# Designing an antibody against a putative anti-sigma factor kinase

The target is a putative anti-sigma regulatory factor, a serine/threonine protein kinase from Desulfocurvibacter africanus.

Target sequence: MAWLELPAGHESFPLLRDHILTRGAGLALTGEMLARIELVLEEMLVNVIEYAYPQPTRTGPGPVRVGCGLDDQGRFLLVIEDHGPAFNPLERPSPDVLASMDERQVGGLGIFLAQEMADALSYQRADDRNSLMAAFSPRLSVS

Starting antibody Fv: VH: QVQLQQWGAGLLKPSETLSLTCGVYGESLSGYIWSWVRQPPGKRLEWIGEIFDPVATNYHPSLKSRVTISLDMSKNQFSLNLTSVTAADTAVYFCARLFGGPDNKSWPWGQGTLVTVSS VL: DIQMTQSPSFVSASVGDRVTITCRASQGIYNALAWYQQKPGKAPKLVIYAASNLGSGVPSRFSGSGSGTEFTLTISSLQPEDFATYYCQHYDGDSSFGQGTKLEIK

All structures and binding effects described here come from computer prediction, and none was measured.

## CDR-H1, CDR-H2 and the light-chain loops

The first design is H:G31K + H:D53I + L:D92E (H: and L: mark the antibody's heavy and light chains, each numbered sequentially, and target residues have no prefix). Beforehand, H:G31 in CDR-H1 makes a backbone hydrogen bond to T22 on a target helix, H:D53 in CDR-H2 grazes L15, and L:D92 in CDR-L3 rests against L70 on a strand.

The combination is predicted to improve binding and becomes the parent sequence. H:K31 keeps the bond to T22 and reaches D18, H:I53 settles against L4 and L15, and L:E92 hydrogen-bonds to the backbone of L70. Isoleucine plausibly suits two leucines better than a charged aspartate does, and glutamate has more reach, but no one substitution can take the credit.

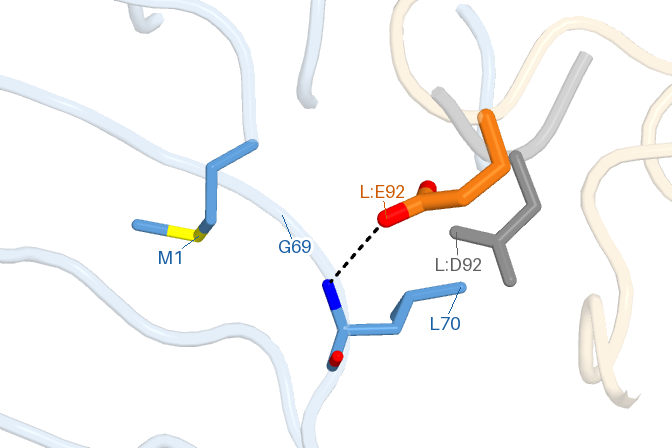
L:D92E beside target M1, G69 and L70, with the old side chain in gray, the new one in orange and the target's residues in blue. The close-ups each come from a single predicted structure, whose polar contacts are dashed; the description keeps to bonds found in a majority of the models.

Next comes H:A56N + H:S106D + L:E92D. In the parent, H:A56 brushes L4, H:S106 in CDR-H3 has no lasting contact, and L:E92 holds its new hydrogen bond.

This design is expected to be a weaker binder. H:N56 lies against L4 and bonds to the backbone of W3, while H:D106 stays clear of the target. The shorter L:D92 only skims L70, and H:I53 loses L15. Giving up two of the recently gained contacts may outweigh the added bond.

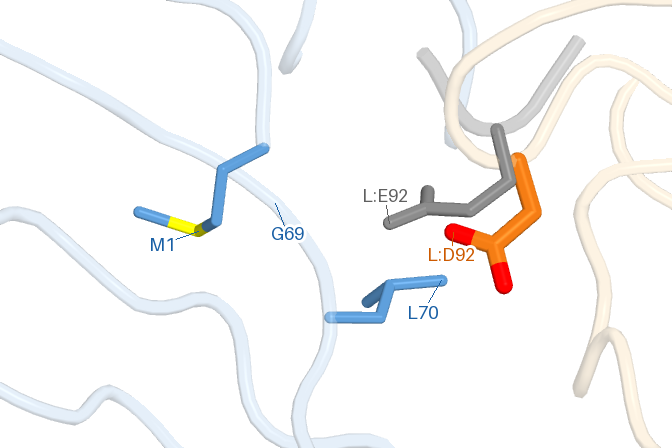
L:E92D with target M1, G69 and L70.

H:F52S + H:N104I + L:N31F touches three loops. H:F52 in CDR-H2 covers L4, L15, D18 and H19. H:N104 in CDR-H3 sits against A25 and bonds to its backbone, and L:N31 in CDR-L1 bonds to the backbone of L27.

Together they are predicted to impair binding severely. H:S52 retains only a faint contact with H19, H:I104 stays against A25 without the bond, and L:F31 trades its bond for contact with L27, L70 and P138. Nearby, H:P54 picks up L6 and H:I53 loses L4. Removing the broad ring at H:52 is a likely cost, though it is not tested alone.

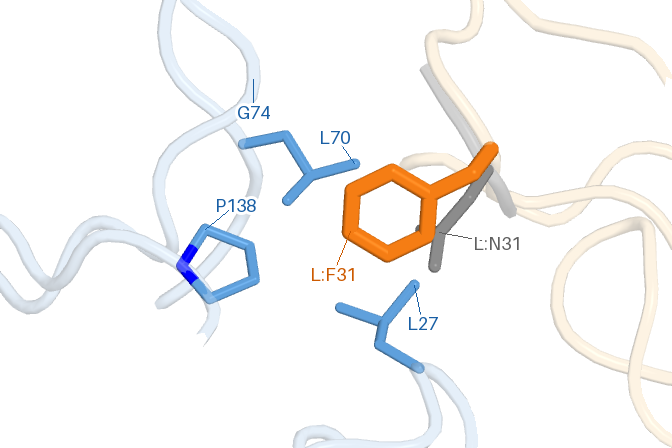
L:N31F among target L27, L70, G74 and P138.

## The light chain around G26, L27 and A28

In L:I29D + L:A50P + L:E92G, the residues replaced are L:I29 of CDR-L1, at the edge of L70; L:A50 of CDR-L2, against L27 and A28; and L:E92, bonded to the L70 backbone.

The set is expected to hurt badly, and the antibody can no longer be placed reliably on the target. With no contacts to read, the cause is uncertain. Aspartate adds charge at a position that often supports the loop's fold, proline restricts the backbone, and glycine removes the bonding side chain.

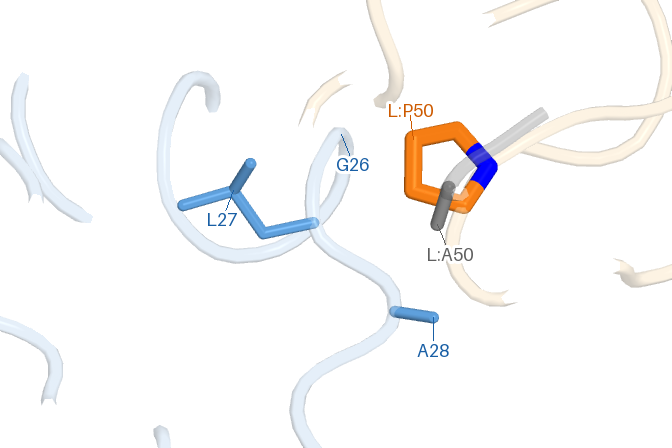
L:A50P, laid onto the parent's pose, with target G26, L27 and A28.

L:Y91L is a single substitution in CDR-L3, where the tyrosine lies against G26 near the end of the target helix and hydrogen-bonds to its backbone.

It is expected to reduce affinity sharply. The leucine contacts L27 instead, and both interactions with G26 disappear. Glycine leaves its backbone exposed, so a flat ring with a hydroxyl probably fits there in a way that a branched, purely nonpolar side chain cannot.

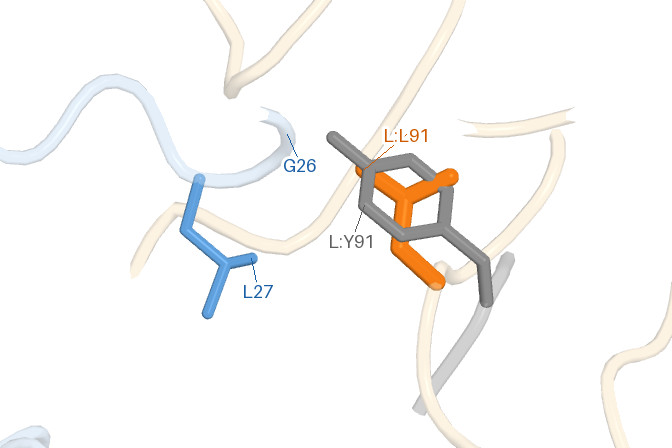
L:Y91L next to target G26 and L27.

## CDR-H1 against the helix

H:I33Q replaces an isoleucine that nestles against H19, T22 and R23, all on one face of the helix.

The prediction is that this impairs binding. Glutamine hydrogen-bonds to H19, and L:G93 gains a backbone bond to R23, but the snug fit across the three residues is gone. The new bonds apparently do not repay the lost nonpolar contact.

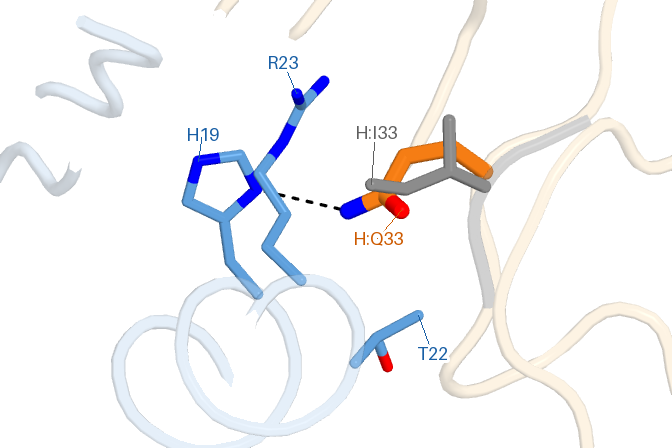
H:I33Q facing target H19, T22 and R23.

H:I33S puts a smaller polar residue in place of the same isoleucine, which still spans H19, T22 and R23 in the parent.

The result is expected to be a much weaker binder. Serine makes only glancing contact with T22. Both replacements suggest that the position needs nonpolar bulk, with serine perhaps faring worse because it also leaves the space unfilled.

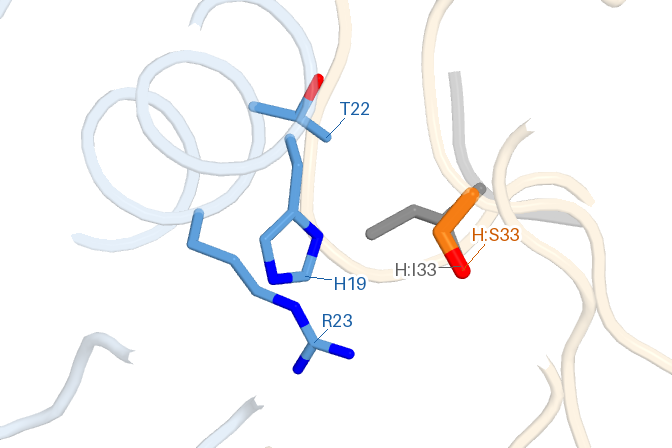
H:I33S with target H19, T22 and R23.

## The light-chain framework and CDR-L1

L:Y49V alters a framework tyrosine just before CDR-L2, whose ring leans on A28 in the loop after the target helix.

A steep drop in affinity is expected, and the prediction yields no dependable arrangement of the complex. Valine may be too short to reach A28, or the ring may help support the neighboring antibody loops.

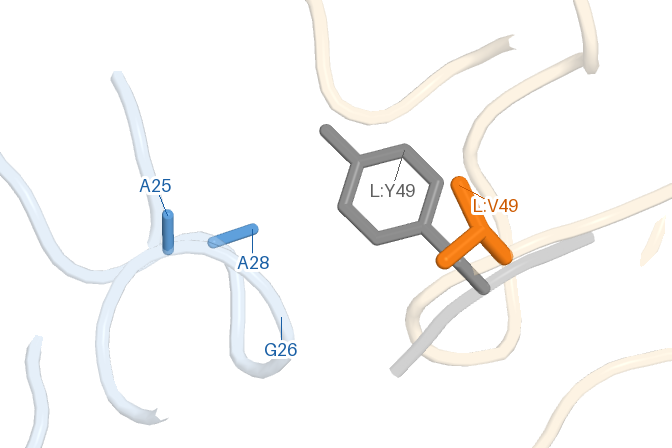
L:Y49V near target A25, G26 and A28.

L:N31Y returns to the CDR-L1 asparagine that hydrogen-bonds to the backbone of L27.

This substitution is expected to enhance affinity, and the design becomes the new parent sequence. The tyrosine lies against L27 and L70, and its neighbor L:Y30 gains contact with D71 and D72. The asparagine's bond is lost, as is the one from L:E92 to L70, so covering two leucines with a ring seems to be worth more here. Phenylalanine reached the same leucines earlier, which hints that its design suffered mainly from the accompanying heavy-chain substitutions.

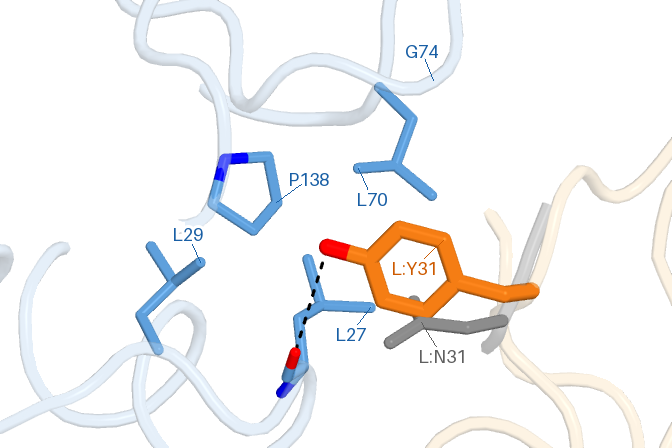
L:N31Y among target L27, L29, L70, G74 and P138.

## Around T22, R23 and CDR-H3

H:K31R + H:E50R + H:F99I changes all three heavy-chain loops. H:K31 makes the backbone bond to T22, H:E50 in CDR-H2 forms a salt bridge with R23, and H:F99 in CDR-H3 lightly contacts T22, R23, A25 and G26.

Binding is predicted to be greatly impaired, and no trustworthy pose emerges. The clearest suspect is H:E50R, which would set a positive charge opposite R23, although the other two substitutions may contribute.

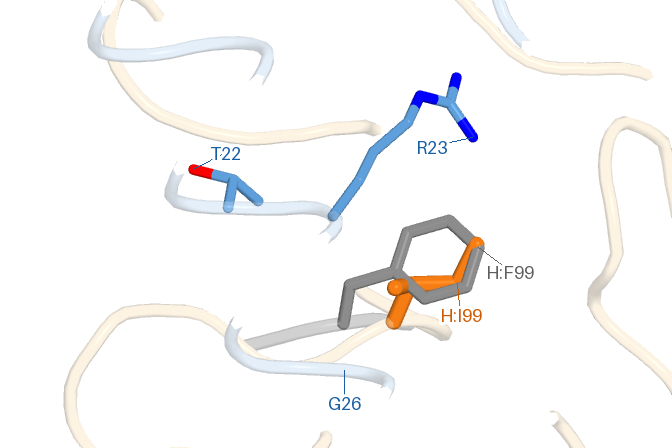
H:F99I, superimposed on the parent's pose, with target T22, R23 and G26.

H:E50Q + H:G100N + L:A32W replaces the salt-bridging glutamate and two small residues. H:G100 just reaches T22, and L:A32 in CDR-L1 sits at the fringe of L27 and L70.

This design is expected to be a far weaker binder, with no well-defined position on the target. Glutamine keeps the shape of glutamate but loses the charge that pairs with R23. Asparagine and especially tryptophan may also crowd their surroundings, and these effects cannot be separated.

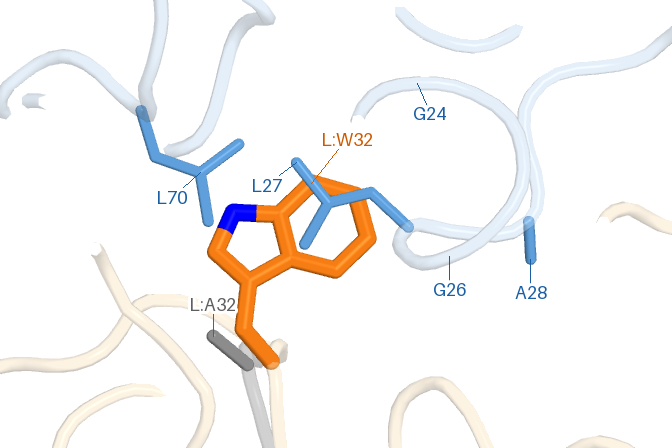
L:A32W, laid onto the parent's pose, with target G24, G26, L27, A28 and L70.

In H:K31R + H:G101E + L:Y31E, the starting contacts are the H:K31 backbone bond to T22, a slight touch between H:G101 and A25, and the L:Y31 ring against L27 and L70.

These substitutions are expected to hurt considerably, and the binding mode is again unresolved. Glutamate at L:31 would put a charge against two leucines, and at H:101 it could crowd or stiffen the loop. H:K31R appears only in combinations, so its own effect is unknown.

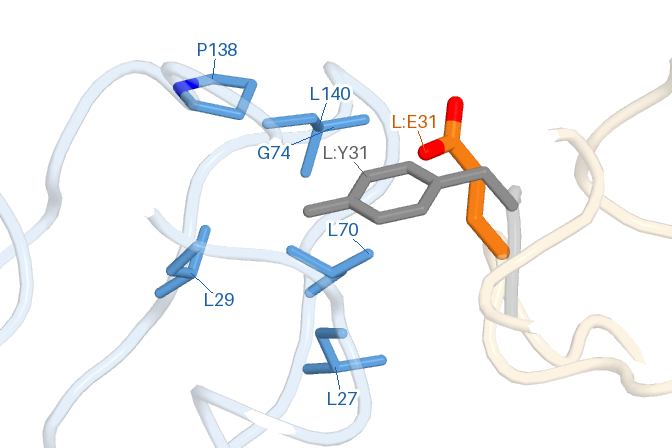
L:Y31E with target L27, L29, L70, G74, P138 and L140.

H:E50F changes only the glutamate that pairs with R23.

On its own, it is predicted to impair binding heavily, leaving no credible model of the complex. Phenylalanine is bulkier and cannot form the salt bridge. Positive, neutral polar and aromatic replacements have all appeared in much poorer designs, consistent with a need for negative charge here, though only this design isolates the position.

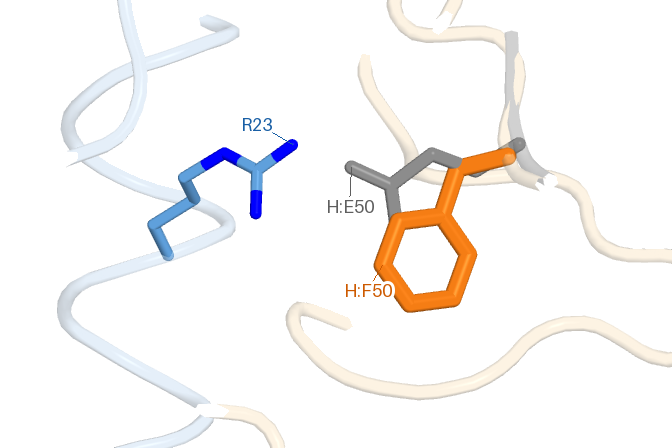
H:E50F, superimposed on the parent's pose, opposite target R23.

H:P102I swaps a CDR-H3 proline that makes marginal contact with L21 and A25.

It is expected to reduce affinity. The isoleucine reaches L34 on the target, while H:I53 loses its contact with L4. The contacts do not fully explain the outcome, but proline may hold the loop in a useful shape.

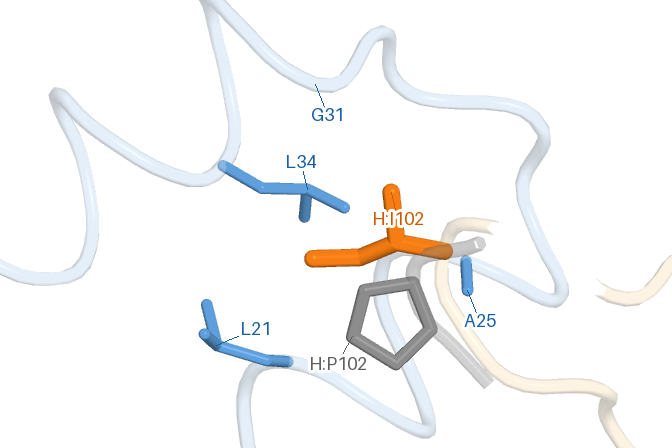
H:P102I near target L21, A25, G31 and L34.

## What this target wants

The best design overall carries H:G31K + H:D53I + L:D92E + L:N31Y. It is expected to be a much stronger binder than the starting antibody, although confidence in its modelled interface is only moderate.

Final sequence: VH: QVQLQQWGAGLLKPSETLSLTCGVYGESLSKYIWSWVRQPPGKRLEWIGEIFIPVATNYHPSLKSRVTISLDMSKNQFSLNLTSVTAADTAVYFCARLFGGPDNKSWPWGQGTLVTVSS VL: DIQMTQSPSFVSASVGDRVTITCRASQGIYYALAWYQQKPGKAPKLVIYAASNLGSGVPSRFSGSGSGTEFTLTISSLQPEDFATYYCQHYEGDSSFGQGTKLEIK

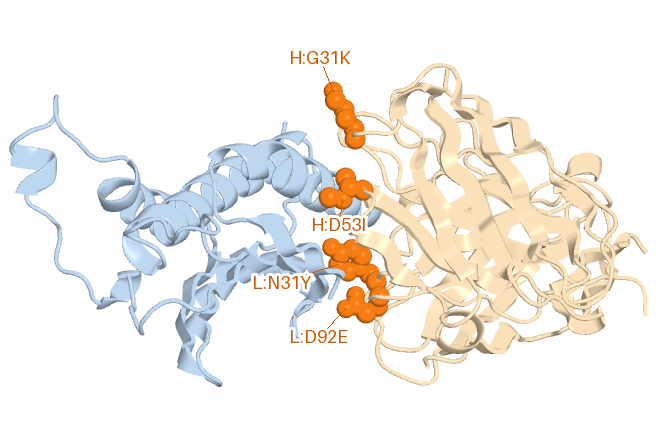
The final complex, with the target in pale blue, the antibody in pale orange and the side chains that differ from the start as orange spheres.

On the heavy chain, the predictions favor an acidic H:E50 opposite R23 and a nonpolar, branched H:I33 against H19, T22 and R23. They also point to an aromatic H:F52 and a hydrophobic H:I53 over L4 and L15, with H:K31 keeping the backbone bond to T22, though that evidence comes from combined substitutions. Proline is preferred to isoleucine at H:102.

On the light chain, they favor tyrosines: L:Y91 at the G26 backbone, L:Y49 against A28, and L:Y31 over L27 and L70. L:Y30 extends that surface to D71 and D72, and the small L:A50 sits against L27.

The predictions argue against removing the charge that faces R23, shrinking the aromatic side chains, and giving up a close nonpolar fit for an extra hydrogen bond. More tentatively, they discourage placing charges against the target's leucines or enlarging the small residues at L:32, H:100 and H:101.